The starting design, a 123-residue nanobody, had no settled position on its target, mouse B box and SPRY domain-containing protein (Bspry). All complexes described here were modelled, and the binding outcomes are predictions drawn from them, not measurements.

Target sequence: SPLLTQLWAASVLGSLSGVEEVLIDERTVSPLLHLSEDRRTLTFIAKKSKVCSDEPERFDHWPNALAATAFQTGLHAWIVNVKHSCAYKVGVASDQLPRKGSGNDCRLGHNAFSWVFSRYDQEFCFSHNGYHEPLPLLRCPAQLGMLLDLQAGELVFYEPASGTVLHIHRASFPQVLFPVFAVADQLISIVRGPLAT

Starting nanobody: EVQLVESGGGVVQPGGSLRLSCAASGFTFSSYAMYWYRQAAGIERELIASIYSGGSTNYVDSVKGRFTISRDNSENTMYLQMNSLRAEDTGLYYCASRDIYEGWTLPEYFDYWGQGTLVTVSS

Modelled complex:
């Protein structure tokens, strides 16, 4: 499995064919975030936007958003530019992730419905179900790649520029997973295609 | 009895400079991320700069290159050096703090806020 993971990382770096078109679902975006017109950039605005529509799918407390496309089978990859943020979470969430309220059941990594790589300041963790595993990274990644193998039950976080695997999580995932995002300073952006640089 | 007290506001001409201070007491200052917000008349508060306990800083684009946030943990004080001030920088400036243990909280749920100091940039 680790060899397969390394081969997938190398394949993603050398080819765009494995990288998904991932766009943010505007209906899910927290009022604390501004979503760009191309639906790839989330900017933390630190105050609730008055123009956000009232949607059942919208996160109303935590600065979260989901992608529009869910994954149910197969192998999927996407990349997030994180160079501008010292406070973010990226990963996957079940369609059952609650949207409303200030509790841990909506806070990414603090519940059974979300699996995230997180940064706060110089500290990095992988978090799921209230378990927070510190990741002793030697330097802050500028981009963060995710590989999801639903058949193998693996979620891989890697650095696209170097091909370095940062963390592998193995689990029996639920049937439907969405890419999920949170940002609490500056911005993060979903990357289109092979941006090796 | 946590207190954050801003000072250093005033009236300044465009292109001028001001240095704001935020004096903190009643908590372990070095463990907290610190933030500057500003509020123009009729507008919601906006985050303009942050400084984390580990020293990382962030700025919104409108102030990047002109404003510098810093902290002195021995004096329990955060600073904002504001250079090349513009009329749109006019507003009430607040400091705020967060406990750094997974310091992801929303502005309306910040642990502590100051009362604000007024900055007016006018010709």
């Amino acid at each position: 499995s680790p060899l397969l993971t390394q081969l997938w990382a190398a394949s993603v770096l050398g080819s765009l064919s494995g990288v998904e078109e991932v766009l943010i679902d505007e209906r899910t975006v927290s009022p604390l975030l501004h979503l760009s017109e191309d639906r790839r950039t989330l900017t933390f605005i630190a105050k609730k936007s008055k123009v956000c529509s009232d949607e059942p799918e919208r996160f109303d407390h935590w600065p979260n958003a989901l992608a529009a496309t869910a994954f149910q089978t197969g192998l999927h990859a996407w990349i997030v530019n994180v160079k501008h943020s010292c406070a973010y979470k990226v990963g996957v969430a079940s369609d059952q992730l609650p949207r409303k309220g200030s509790g841990n059941d909506c806070r990414l990594g603090h519940n059974a419905f979300s699996w995230v790589f997180s940064r706060y300041d110089q500290e990095f963790c992988f978090s799921h179900n209230g378990y927070h595993e510190p990741l002793p990274l030697l330097r802050c990644p500028a981009q963060l790649g995710m590989l999801l193998d639903l058949q193998a039950g693996e979620l891989v976080f890697y650095e696209p520029a170097s091909g370095t695997v940062l963390h592998i999580h193995r689990a029996s995932f639920p049937q439907v997973l969405f890419p999920v995002f949170a940002v609490a300073d500056q911005l993060i952006s979903i990357v289109r295609g092979p941006l090796a640089t | 009895e946590v207190q954050l007290v801003e000072s250093g506001g005033g009236v300044v001409q465009p292109g001028g400079s001001l240095r704001l201070s935020c004096a903190a007491s009643g908590f372990t200052f070095s463990s907290y991320a610190m933030y500057w917000y500003r509020q123009a008349a009729g507008i919601e508060r906006e985050l303009i700069a942050s400084i984390y306990s580990g020293g990382s800083t962030n700025y919104v684009d409108s102030v990047k290159g002109r404003f510098t946030i810093s902290r002195d943990n021995s004096e329990n004080t955060m600073y904002l050096q504001m250079n090349s001030l513009r009329a749109e920088d006019t507003g009430l400036y607040y400091c705020a703090s967060r406990d750094i243990y997974e310091g992801w909280t929303l502005p309306e749920y910040f642990d502590y806020w100051g009362q604000g100091t007024l900055v007016t940039v006018s010709s």

Residues are numbered sequentially along each chain, not by an antibody scheme. Every swap was made in the binder, on the best design so far, called the baseline.

The first trial, P107E+E108Y+Y109D+F110Y, rewrote the end of CDR3, where the old residues had no contacts that could be assigned. Predicted binding was greatly improved, and this became the baseline. The nanobody now had a defined pose, yet among the new residues only D109 reached the target, grazing its H61. Direct contacts therefore did not explain the gain. Removing the proline may have let the loop take a more suitable shape, but the four swaps could not be separated.

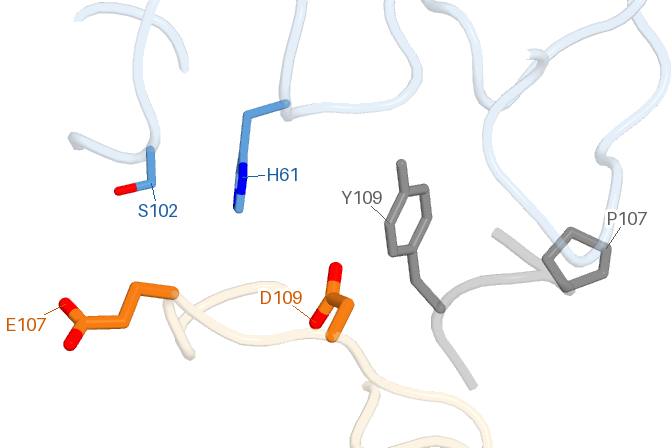
P107E and Y109D near target H61 and S102, with the old binder laid onto the new pose, old side chains in gray, new ones in orange and target residues in blue. Throughout, dashed lines are the polar contacts of just the one model drawn; a bond that most other predictions lack is treated as absent in the text.

Next came E102P, in CDR3. The glutamate had held target R107 through both a salt bridge and a backbone hydrogen bond. Predicted binding was probably reduced, and E102 stayed. Proline kept the backbone bond but could not pair with the arginine's charge, a plausible cost. Elsewhere, binder L106 gained contact with target F44 and A184, while binder S56 let go of target C86 and R119.

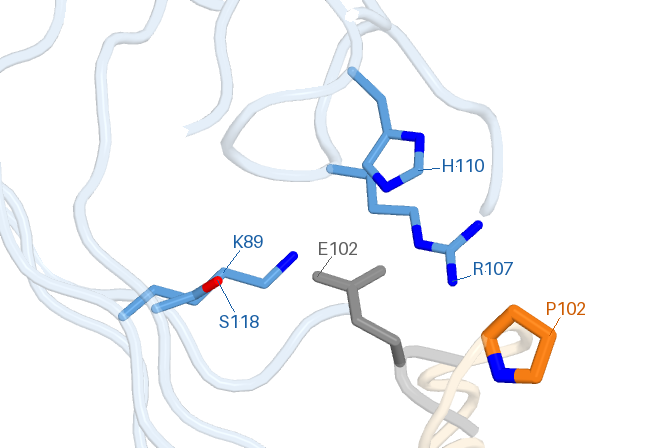
E102P with target K89, R107, H110 and S118.

Y101K+W104Y changed two CDR3 aromatics. Y101 had only brushed target Y120, whereas W104 lay against target A87, K89, A182 and A184. The pair was predicted to destabilize the complex and was dropped. The pose shifted, K101 found no lasting partner, and Y104 ended up against target C125 and H132. The broad indole probably covered the alanines and the lysine's aliphatic stem better than a smaller, more polar ring could, though K101 may have shared the blame.

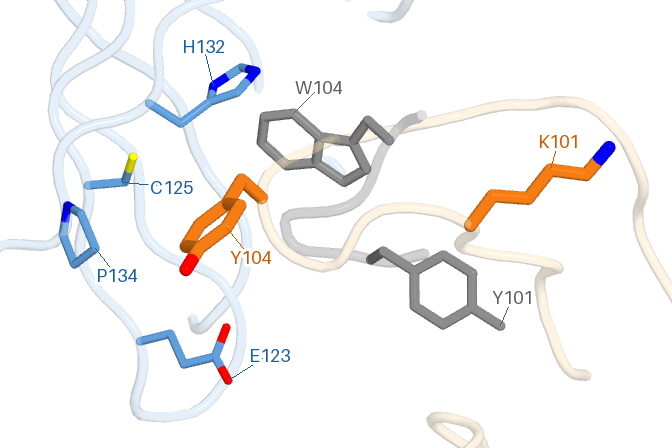
W104Y and Y101K with target E123, C125, H132 and P134.

The fourth trial, Y35S+L106T+Y110F, combined one CDR1 swap with two in CDR3. Neither tyrosine had a steady target contact, and L106 just reached target H61. Predicted binding was essentially unchanged, so the baseline stood. T106 skimmed target H61 and W62, while S35 and F110 remained unengaged. Binder R98 gained a hydrogen bond to the backbone of target A184, perhaps offsetting those lost from binder S50 and N58 to target D185 and H84.

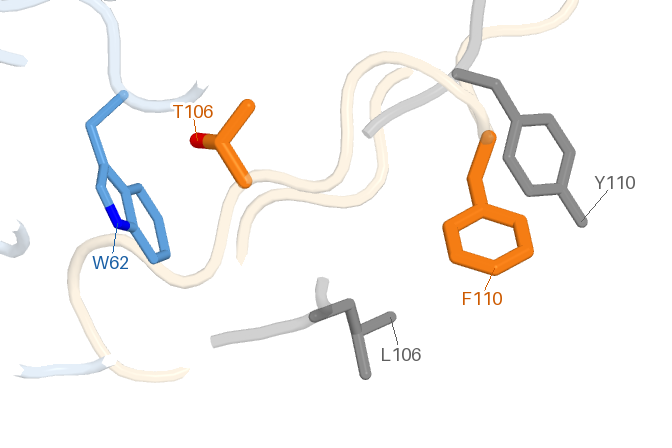
L106T and Y110F with target W62.

In D109S+Y110F, the outgoing aspartate had lightly touched target H61, and the tyrosine had no regular partner. This design was expected to be a stronger binder and became the baseline. S109 now grazed target A46, and F110 grazed target F44. The backbone of binder framework residue L47 gained a hydrogen bond to target Q186, which binder N58 no longer leaned on. Less polar side chains may have suited the nonpolar F44 and A46, but such faint contacts made a thin explanation.

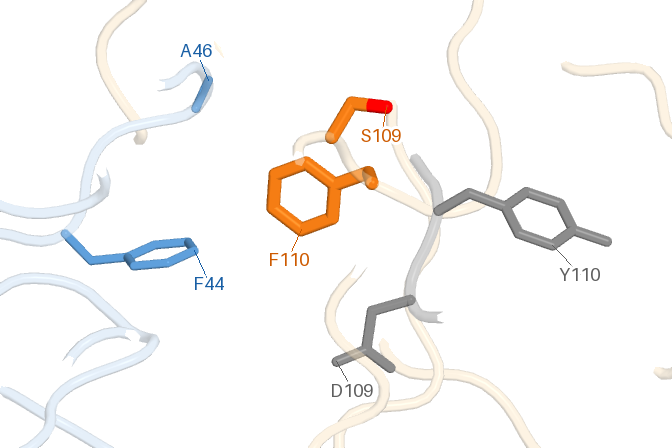
D109S and Y110F with target F44 and A46.

The sixth trial was D99G+L106T+S109D. In the new baseline, L106 rested against target W62 and P63 and made a backbone hydrogen bond to target H61. D99 had no steady contact, and S109 brushed target A46. Predicted binding stayed about level, and the swaps were not kept. G99 remained unengaged, while T106 and D109 only skimmed target R107 and H61, respectively. New packing of binder Y101 against target A184 may have made up for some of the lost contacts.

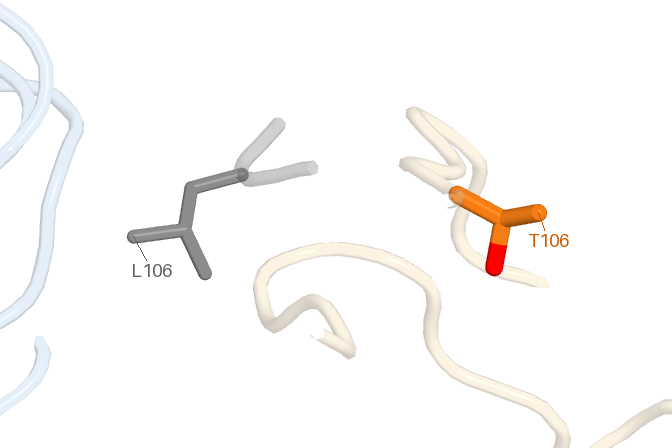
L106T, with no target residue close enough to be drawn.

R98L+L106T+S109D repeated the last two of those swaps and replaced a CDR3 arginine that lay against target F44. The result was expected to be a weaker binder, with some doubt, and was set aside. L98 still met F44, but the pose shifted, T106 and D109 had no lasting partners, and binder W104 lost target A87. The rearrangement as a whole seemed a likelier cause than poor local packing by the leucine.

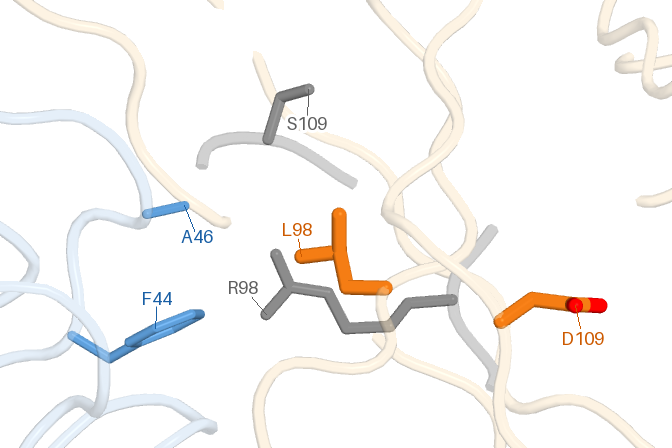
R98L and S109D with target F44 and A46.

T105S+S109D altered a CDR3 threonine that had no steady contact, along with the serine beside target A46. Predicted binding was effectively unchanged, and the baseline was retained. Neither new residue engaged the target, which suggested that serine at binder position 109 was not essential to the earlier gain.

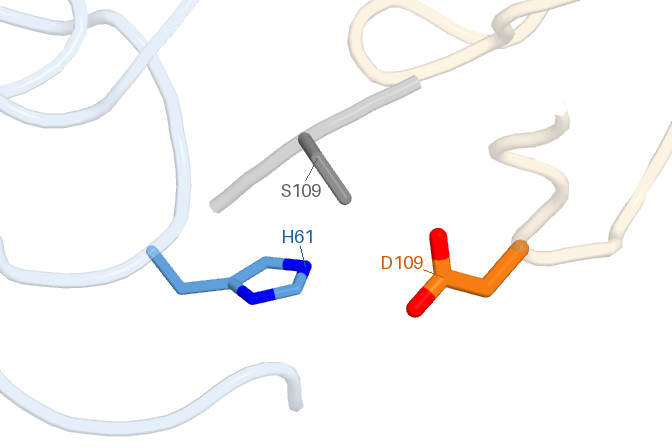
S109D with target H61.

The ninth trial, L106Y+S109D, made the same serine swap and put an aromatic ring where leucine had met target H61, W62 and P63. In the prediction this probably destabilized the complex, and it was not carried forward. Y106 settled against target Y120 instead, D109 had no partner, and the bond from binder L47 to target Q186 disappeared. Since S109D had just been tolerated, the likelier cost was the bulkier ring leaving the leucine's site.

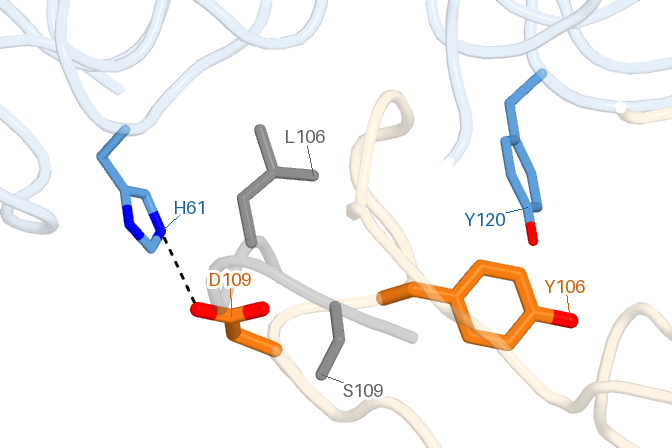
L106Y and S109D with target H61 and Y120.

Y52N+G54Y+Y108W reached into CDR2. Y52 had nestled among target C86, Y120, D121 and D185, hydrogen bonding to the last, and the G54 backbone bonded to target D121. Y108, in CDR3, had no stable contact. Predicted binding was sharply reduced, and the baseline held. No reliable pose remained to inspect. Asparagine would lack the ring's packing surface, and a large side chain in place of glycine could distort the loop, but no single swap could be blamed.

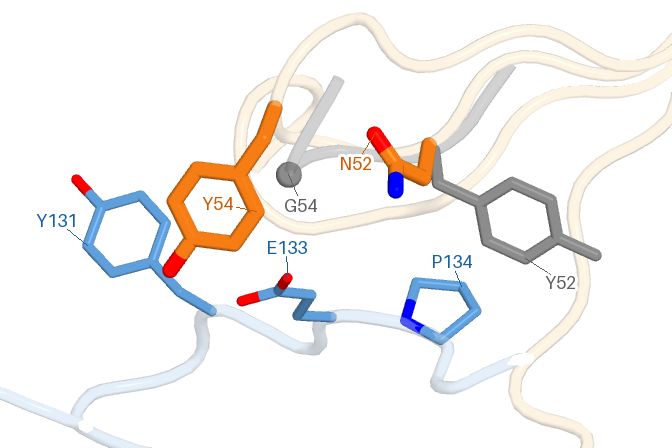
Y52N and G54Y with target Y131, E133 and P134.

The eleventh trial was R98Y+L106T+S109D. As before, R98 lay against target F44, L106 along target H61 to P63, and S109 near target A46. The combination was predicted to stabilize the complex and became the baseline. Y98 only grazed F44 and D109 had no steady contact, but T106 fitted against target L32 and H61, hydrogen bonding to both the backbone and side chain of the histidine. A small residue with a methyl and a hydroxyl plausibly suited this partly polar spot. Yet the seventh trial's design differed only in having leucine at 98, so the tyrosine made the difference between them, perhaps by seating the loop where T106 could form those bonds.

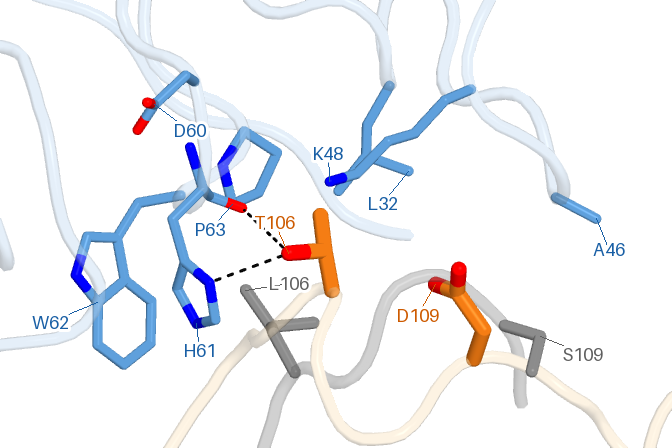
L106T and S109D with target L32, A46, K48, D60, H61, W62 and P63.

Y98R+E107P restored two starting residues. Y98 had been in light contact with target F44, and E107 now leaned on target H61. This was expected to be a far weaker binder and was discarded. The nanobody again lacked a dependable pose. Earlier baselines had docked with R98, while the unsettled starting design shared P107, so the proline's constraint on the backbone was the stronger suspect.

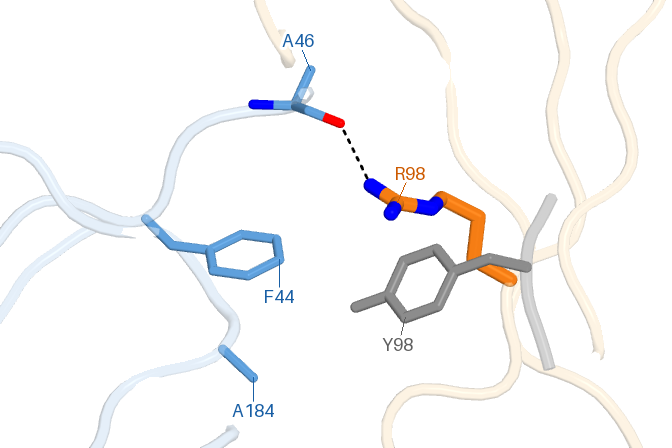
Y98R with target F44, A46 and A184.

Y98R+T106F paired the same reversion with replacement of the threonine that held target L32 and H61. Predicted binding was reduced, leaving the baseline in place. R98 hydrogen bonded to the backbone of target A184, and F106 spread over target P63, A87, Y88, K89 and A184. That packing apparently did not repay the lost bonds to target H61 and Q186, and the ring may have competed with binder W104 for its patch.

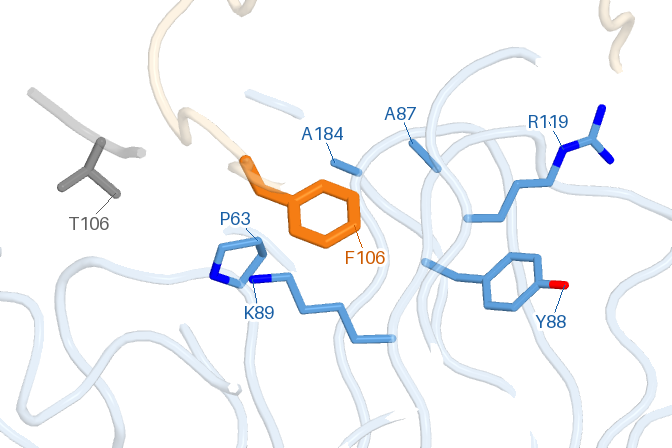
T106F with target P63, A87, Y88, K89, R119 and A184.

In Y98R+Y101P+E102T, the two tyrosines had brushed target F44 and R107, respectively, and E102 had formed the salt bridge to R107. The swaps were predicted to destabilize the complex and were not adopted. R98 lay against F44, P101 and T102 skimmed target Y120, and binder L47 lost its bond to target Q186. Loss of the salt bridge was a likely contributor, as with E102P, although the other swaps may also have mattered.

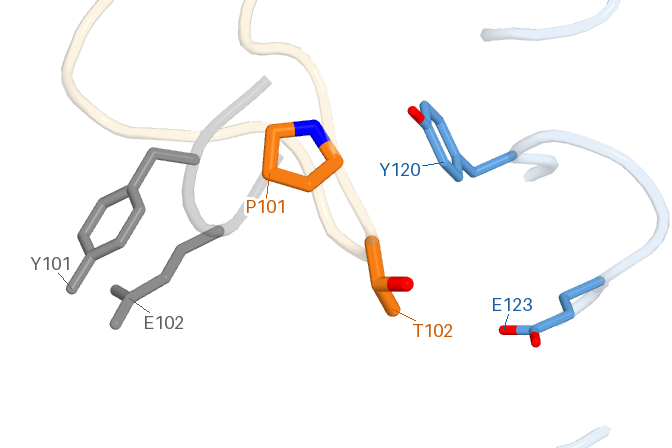
Y101P and E102T with target Y120 and E123.

The best design came from the eleventh trial and differed from the start by R98Y+L106T+P107E+E108Y+Y109D, with position 110 back to phenylalanine. Its predicted binding was greatly improved over the start, and its interface was modelled with moderate confidence.

Final nanobody: EVQLVESGGGVVQPGGSLRLSCAASGFTFSSYAMYWYRQAAGIERELIASIYSGGSTNYVDSVKGRFTISRDNSENTMYLQMNSLRAEDTGLYYCASYDIYEGWTTEYDFDYWGQGTLVTVSS

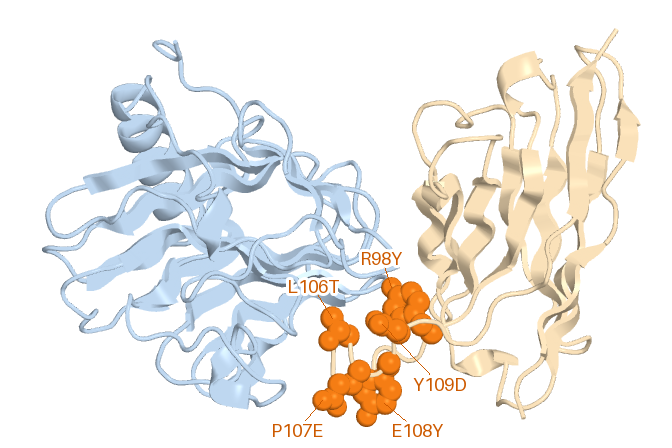
The whole final complex, with the target in pale blue, the binder in pale orange and side chains that differ from the start as orange spheres.

Overall, the predictions favored a binder that gripped Bspry with both CDR2 and CDR3. In CDR2, that meant an aromatic hydrogen bond donor at 52, glycine at 54, and the small polar S50, S56 and N58 bonding to target D121 and D185. In CDR3, it meant tryptophan at 104 on the patch around target A87 and A182, an acid at 102 facing target R107, and threonine at 106 against target H61, provided tyrosine stood at 98. Binder I100, T105 and E107 added packing against target Y120, W62 and H61, while framework Y37 and L47 met target A46 and Q186. The predictions disfavored proline at 107 and probably at 102, aromatic rings at 106, and combinations that shrank binder Y52 or W104.